The target is the fungal protein CipC: MDFVNHLFGGSSDQENQYNEFNSTPKHSADMSHELLAGAASFAAAKAYADHCKKNGKPTSHAEAKELLAGFAGAFLTHEAETRGRDAIDAHKQKVAQEKAEKQLEETFVEEKFETYNP

The starting binder is a nanobody, numbered sequentially along its chain: QWQLVESGGGLVQAGGSLRLSCTASGFTVGGPPMGWYRQTAGNEREWVAFIRIDGKASYADSVKGRFTISRDNAKNTVYLQMNSLKPEDTAVYYCATPQYGRGFEMSWGQGTPVTVSS

Here is the predicted structure of the unmutated complex.
């Protein structure tokens, strides 16, 4: 069972936001903080799953939370660089990252960490 | 290209202090979370600390109260202040950050050795 479905369930808002993000033209400025945060949260969950397959599951929930936050930030940094500041300016990037971190922390409770078997 | 360079390792007696530095090139330290891991021979890397974009720090239980992570965005540098060092803190210390490239991966420095003698 993959981590994305474990964390968000099927047909999640985050999955829809990730798909909408990927369908958005490269230079469009019409992406909301909420869209970017949901896309980043979904991307971070995918990255966490890949990390666990390569390196094993982190030994603590605290480490795992930091990895998820880090993957969300890495996604937004890369997309801001790729799409340009006109589409994702520094303020939009910062707010989206903060929203993604909060969303992941609220969803990725210790029970979710303990019950995920990569 | 992102590069992480650690420095500040060395030999120190138990009870002493060291400050490790990690300087990043190719991105702003104020972006994704950055952290420290450590590794002894024959063992997997152990998480030590992370610091987020907003300055919030998290630590492994084994180092809480003794180690402090901080960041200097003007220098693209993250620090690990290690106080009250014990022989069991002997390890190679690695700076780490999530990266996005061909996929999501942890970016690692080359490591800086720390030896704590009794």
């Amino acid at each position: 069972m993959d981590f994305v479905n474990h964390l968000f369930g099927g047909s999640s808002d985050q999955e829809n936001q990730y798909n909408e993000f990927n369908s958005t033209p490269k230079h469009s400025a019409d992406m909301s903080h909420e869209l970017l945060a949901g896309a980043a949260s979904f991307a971070a969950a995918k990255a966490y799953a890949d990390h666990c397959k390569k390196n094993g599951k982190p030994t603590s929930h605290a480490e795992a939370k930091e990895l998820l936050a880090g993957f969300a930030g890495a996604f937004l940094t890369h997309e801001a660089e790729t799409r340009g500041r006109d589409a994702i300016d520094a303020h939009k990037q910062k707010v989206a990252q903060e929203k993604a971190e909060k969303q992941l922390e609220e969803t990725f409770v210790e029970e979710k960490f303990e019950t995920y078997n990569p | 290209q992102w590069q992480l360079v650690e420095s500040g390792g060395g030999l120190v007696q138990a009870g002493g202090s060291l400050r490790l530095s990690c300087t990043a090139s190719g991105f702003t330290v104020g972006g994704p979370p950055m952290g420290w891991y450590r590794q002894t021979a024959g063992n997997e890397r152990e998480w030590v600390a992370f610091i987020r974009i907003d300055g919030k720090a998290s630590y492994a239980d084994s180092v809480k109260g003794r180690f402090t992570i901080s960041r200097d965005n003007a220098k693209n540098t993250v620090y690990l202040q290690m106080n009250s060092l014990k022989p069991e803190d002997t390890a190679v210390y690695y700076c780490a950050t999530p990266q996005y490239g061909r996929g999501f991966e942890m970016s690692w420095g080359q490591g800086t050795p720390v030896t704590v003698s009794s």

All structures and binding effects described here, however plausible, were computed rather than measured.

## Design 1

Four binder mutations came together: G to L at position 31, F to L at 50, R to S at 52 and K to R at 56. They were predicted to destabilize the complex greatly. Position 52 lost its salt bridge to target E66, position 50 lost target L67, and the pose shifted, separating binder Y37 from target E63. New salt bridges from R56 to target E66 and E101 apparently could not compensate.

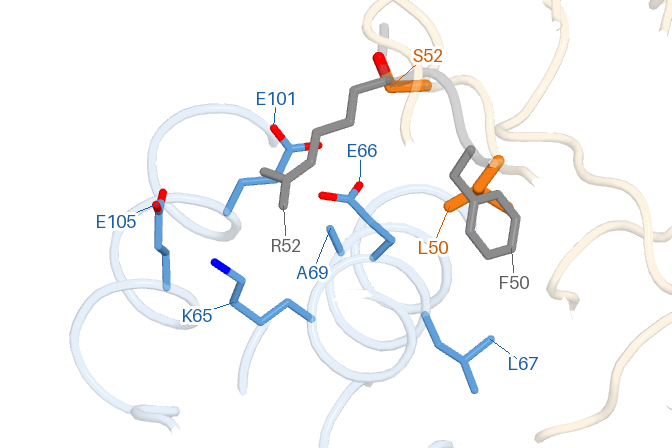
Binder R to S at 52 and F to L at 50 near target E66 and L67, with old side chains gray, new ones orange and target residues blue. Here and below, any dashes link polar atoms that lie close in one sampled model; the text counts only contacts that most of the models share.

## Design 2

F to R at position 50, with R to Y at 52, badly underperformed the starting design in silico. No reliable binding arrangement emerged, so contacts could not explain the result, although both replaced residues had engaged target E66.

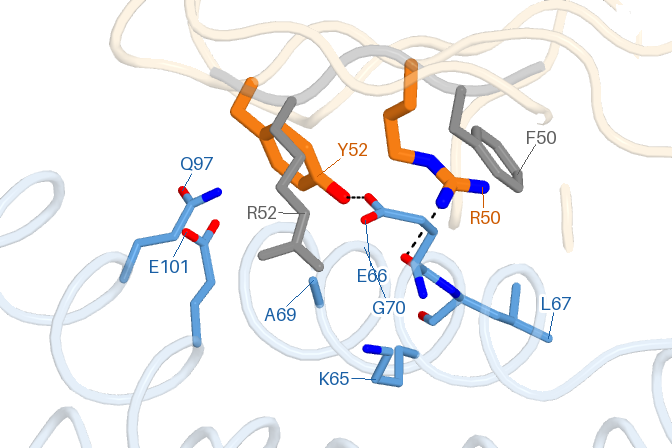
Binder F to R at 50 and R to Y at 52, near target E66 and L67.

## Design 3

Y to W at position 100 had a neutral predicted effect and was not kept. The larger ring reached beyond target H78 to A43, A74 and F75, but binder F104 lost its own contact with F75, perhaps cancelling the gain.

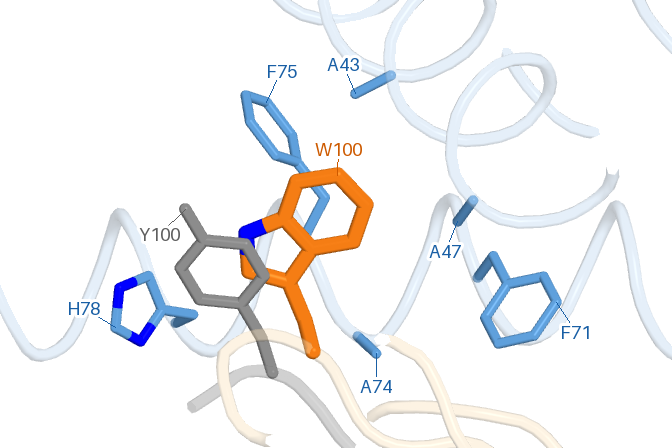
Binder Y to W at 100, near target A43, A74, F75 and H78.

## Design 4

For P to S at position 98, the predicted effect was negative. Proline had rested against target G70 and F71, whereas serine reached only F71. A small polar side chain probably covered this nonpolar stretch of helix poorly.

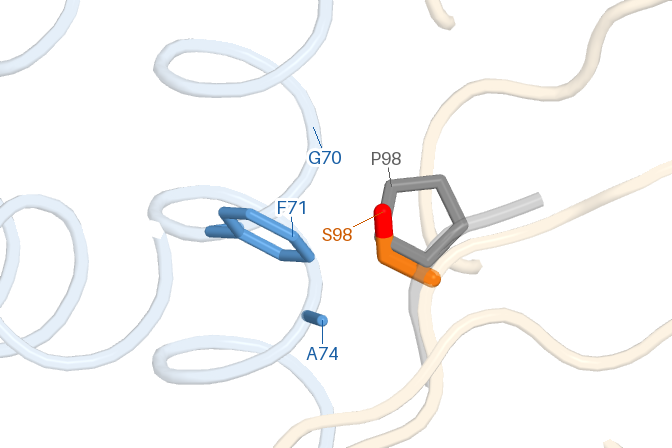
Binder P to S at 98, beside target G70 and F71.

## Design 5

Y to N at position 100 matched the starting design in silico and was set aside. Asparagine still met target H78, suggesting that this contact did not require an aromatic ring.

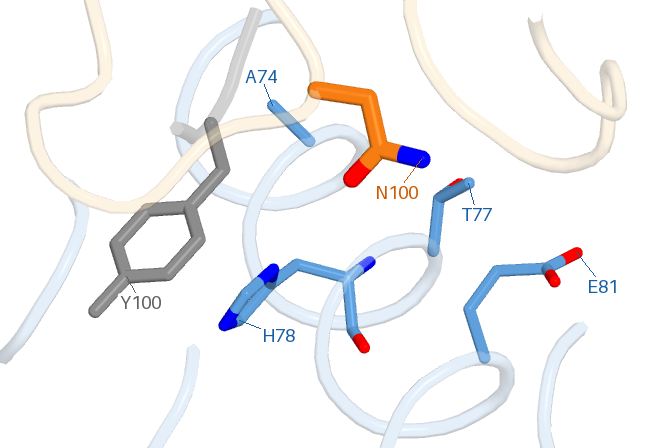
Binder Y to N at 100, beside target H78.

## Design 6

I to N at position 53 left predicted stability essentially unchanged and was not adopted. Both side chains only grazed target Q97, which may explain why polarity mattered little.

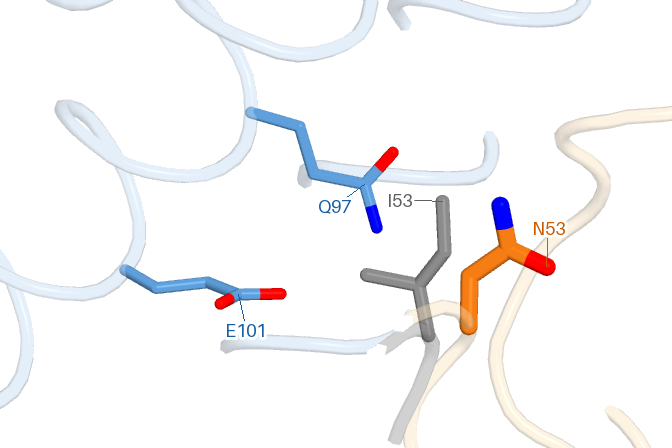
Binder I to N at 53, near target Q97 and E101.

## Design 7

D to T at position 54, with P to V at 98, made no clear predicted difference. Valine preserved proline's nonpolar contacts with target G70 and F71. T54 brushed target E98, and binder K56 gained a salt bridge to target E105, without evident benefit. The starting sequence remained the best design so far.

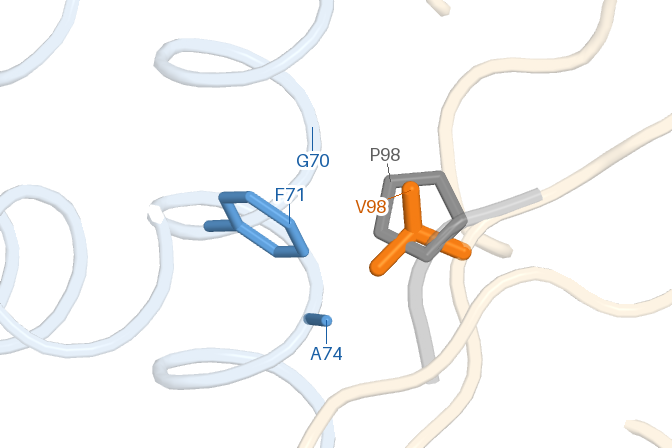
Binder P to V at 98, beside target G70 and F71.

## Design 8

F to I at position 104 was predicted to stabilize the complex, giving a new best design so far. Both residues sat against target A43, A47, F71 and F75, so the contacts alone did not explain the gain. The smaller, branched side chain may have fitted this hydrophobic patch more comfortably.

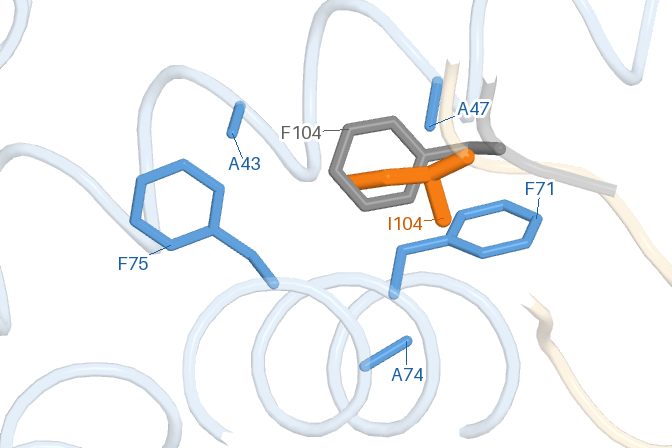
Binder F to I at 104, among target A43, A47, F71 and F75.

## Design 9

The next design added G to N at position 31, P to A at 33, P to I at 98 and G to E at 103. It outperformed design 8 in silico, and all four mutations were carried forward.

I98 retained target G70 and F71 and also reached L67, while binder M106 lost L67 and F71. N31 had no lasting contact, A33 loosened against target G70, and E103 lay near the similarly charged target D50. Wider hydrophobic coverage by I98 was a plausible cause, but no mutation was tested alone.

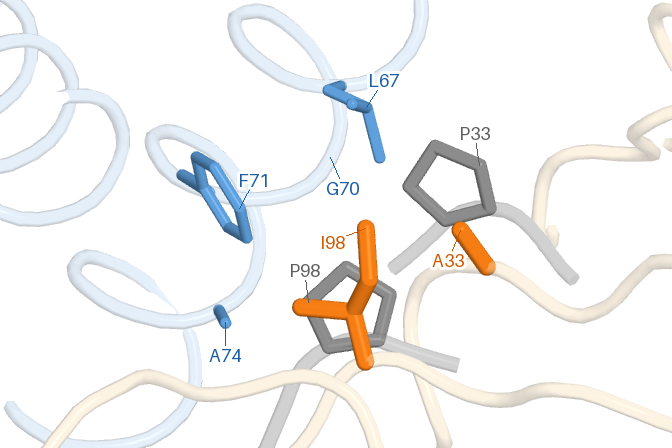
Binder P to I at 98 and P to A at 33, near target L67, G70 and F71.

## Design 10

Y to Q at position 100 and M to Y at 106 together underperformed design 9 in silico. Q100 kept target H78 but lost F75, while Y106 added target L67 to the existing H51 contact. Either reduced nonpolar contact at 100 or extra bulk at 106 could have been responsible.

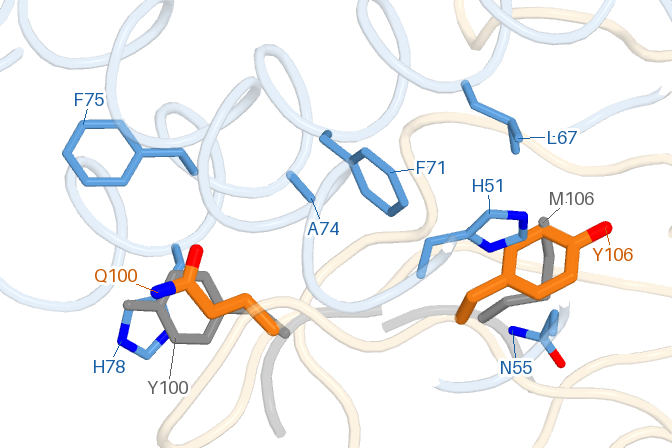
Binder Y to Q at 100 and M to Y at 106, near target H51, L67, F75 and H78.

## Design 11

The predicted effect of I to V at position 98 was neutral, so isoleucine stayed. The shorter valine kept target G70 and F71 but gave up L67, which binder M106 picked up. These binder positions seemed able to share that job.

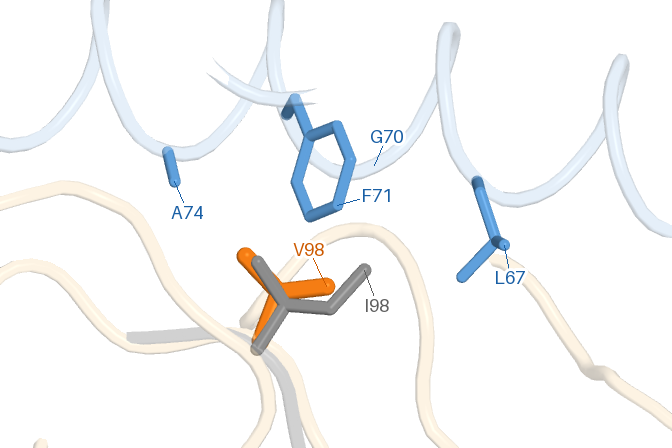
Binder I to V at 98, near target L67, G70 and F71.

## Design 12

R to Y at position 52, with I to D at 98, was predicted to destabilize the complex severely. The binder could not be placed with confidence, leaving the cause uncertain. The mutations removed the arginine that had paired with target E66 and E101, and put a charge where isoleucine had covered a nonpolar surface.

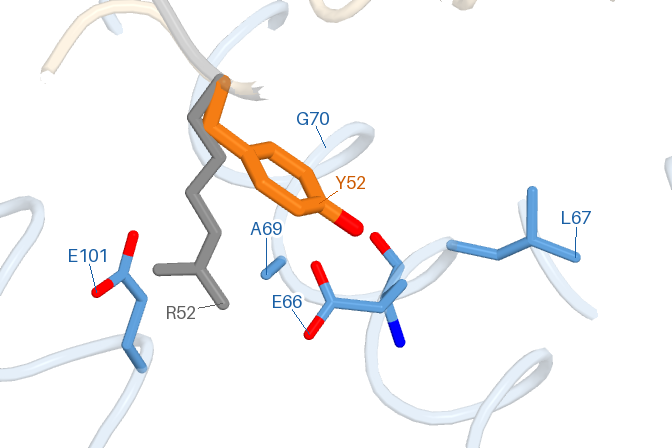
Binder R to Y at 52, laid onto the earlier design's pose near target E66 and E101.

## Design 13

This design combined G to F at position 30, Y to V at 100, I to L at 104 and E to K at 105. It performed like design 9 in silico and was not retained. L104 kept target A47, F71 and F75 and added A74, while V100 traded target F75 for A74 and T77. F30 found no stable partner, and binder position 105 lost its salt bridge to target K54. Gains and losses may have balanced.

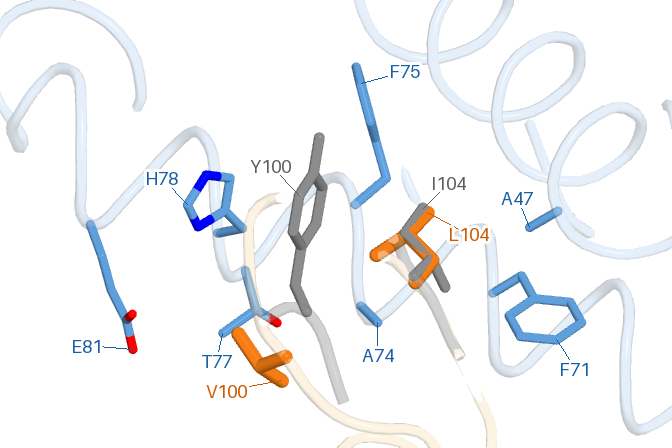
Binder I to L at 104 and Y to V at 100, near target F71, A74, F75 and H78.

## Design 14

P to N at position 32 had a positive predicted effect, making this the best design so far. Proline had leaned on target G73 and A74, whereas asparagine made no persistent contact. Elsewhere, binder R52 gained target A69 and binder Y100 gained target A74, although binder D54 approached the like-charged target E101. Removing a rigid proline may have let neighboring loops settle better.

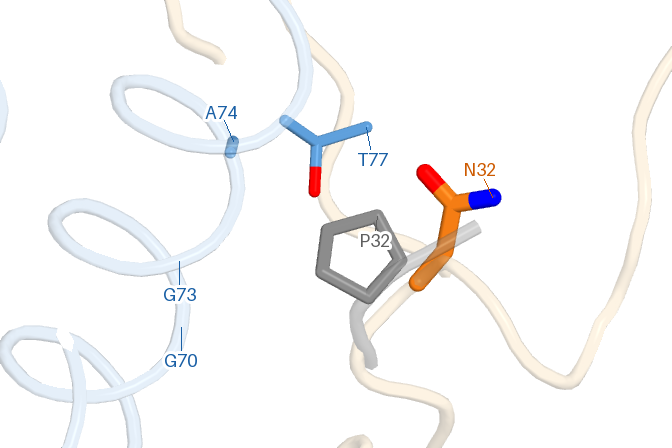
Binder P to N at 32, near target G73 and A74.

## Design 15

N to H at position 31, F to K at 50, I to L at 98 and I to T at 104 together underperformed design 14 by a wide margin in silico. H31 gained a backbone hydrogen bond with target T77, and L98 preserved isoleucine's contacts. However, K50 lost target L67, T104 lost target A47 and F75, and binder Y37 parted from target E63. Placing polar side chains at hydrophobic sites was the likely problem.

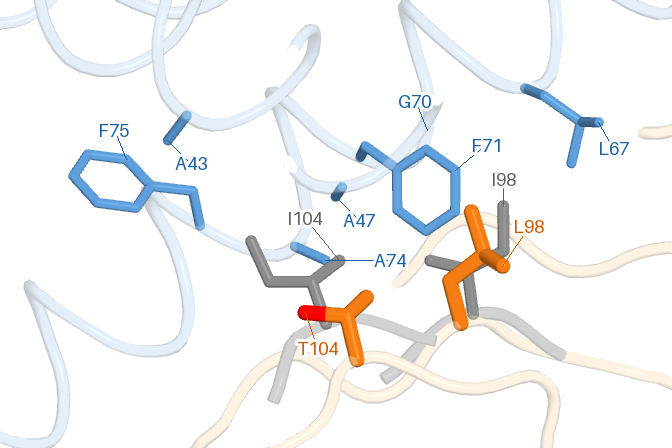
Binder I to L at 98 and I to T at 104, near target A47, L67, F71 and F75.

## Design 16

For F to R at position 50, with R to K at 52, the predicted effect was strongly negative. Despite its positive charge, K52 lost the salt bridges to target E66 and E101. R50 met E66 but not L67, and binder Y37 again lost target E63. Side-chain geometry, and not merely charge, seemed to matter at this acidic patch.

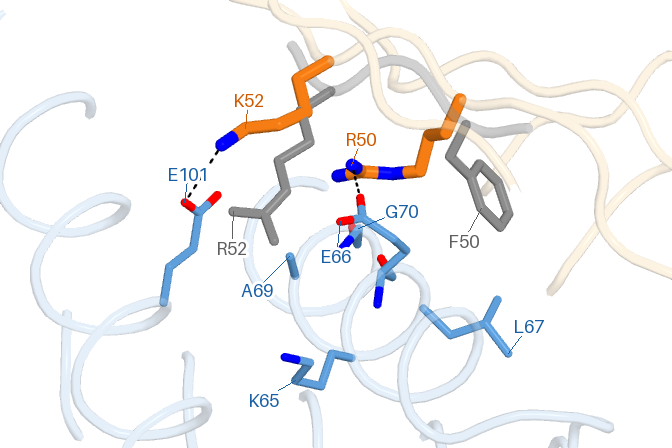
Binder F to R at 50 and R to K at 52, near target E66, L67 and E101.

## Design 17

D to T at position 54 and M to L at 106 were predicted to stabilize the complex relative to design 14, and both were kept. Threonine removed a negative charge near target E101 and only skimmed Q97. Leucine retained methionine's contacts with target H51 and L67, and binder W47 gained target E66. Reduced repulsion was a reasonable explanation, though the mutations were not separated.

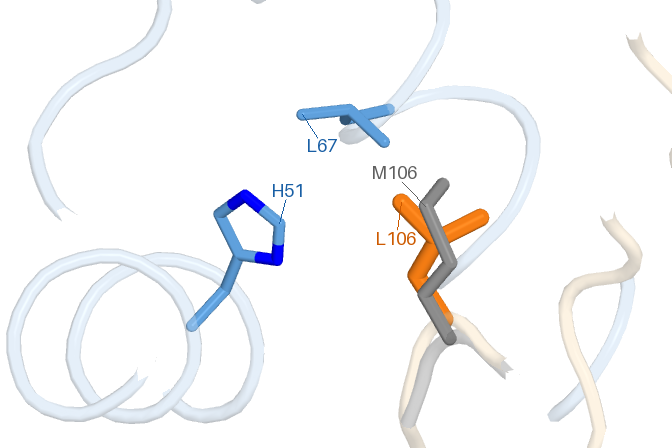
Binder M to L at 106, beside target H51 and L67.

## What the predictions favor

Design 17 was the best overall, far outperforming the starting design in silico: QWQLVESGGGLVQAGGSLRLSCTASGFTVGNNAMGWYRQTAGNEREWVAFIRITGKASYADSVKGRFTISRDNAKNTVYLQMNSLKPEDTAVYYCATIQYGREIELSWGQGTPVTVSS

It carried the new residues N31, N32, A33, T54, I98, E103, I104 and L106, and its interface was predicted with confidence.

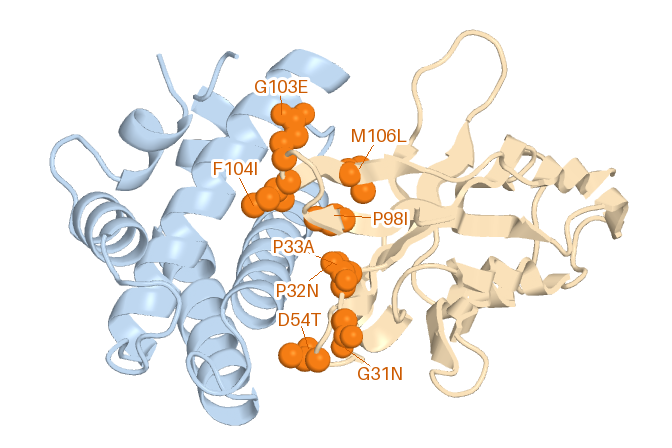
The final complex, with the target pale blue, the binder pale orange and side chains that differ from the start as orange spheres.

Against the target's nonpolar helical surface (A47, L67, G70, F71 and F75), the predictions favor aliphatic binder residues: isoleucine or valine at 98, isoleucine over phenylalanine at 104, and leucine or methionine at 106. Position 100, beside target H78, is more tolerant, and asparagine is preferred to proline at 32.

At the target's acidic patch, they favor binder R52 bridging E66 and E101, with binder Y37 and S58 hydrogen-bonding to E63 and E66, respectively. The binder's aromatic W47 and F50 cover the same stretch of helix, and an uncharged residue at 54 may help.

The predictions argue against polar or charged residues at 98, and probably at 104. Above all, they favor preserving F50 and R52: every design that replaced either fared far worse in silico, although neither was ever mutated alone.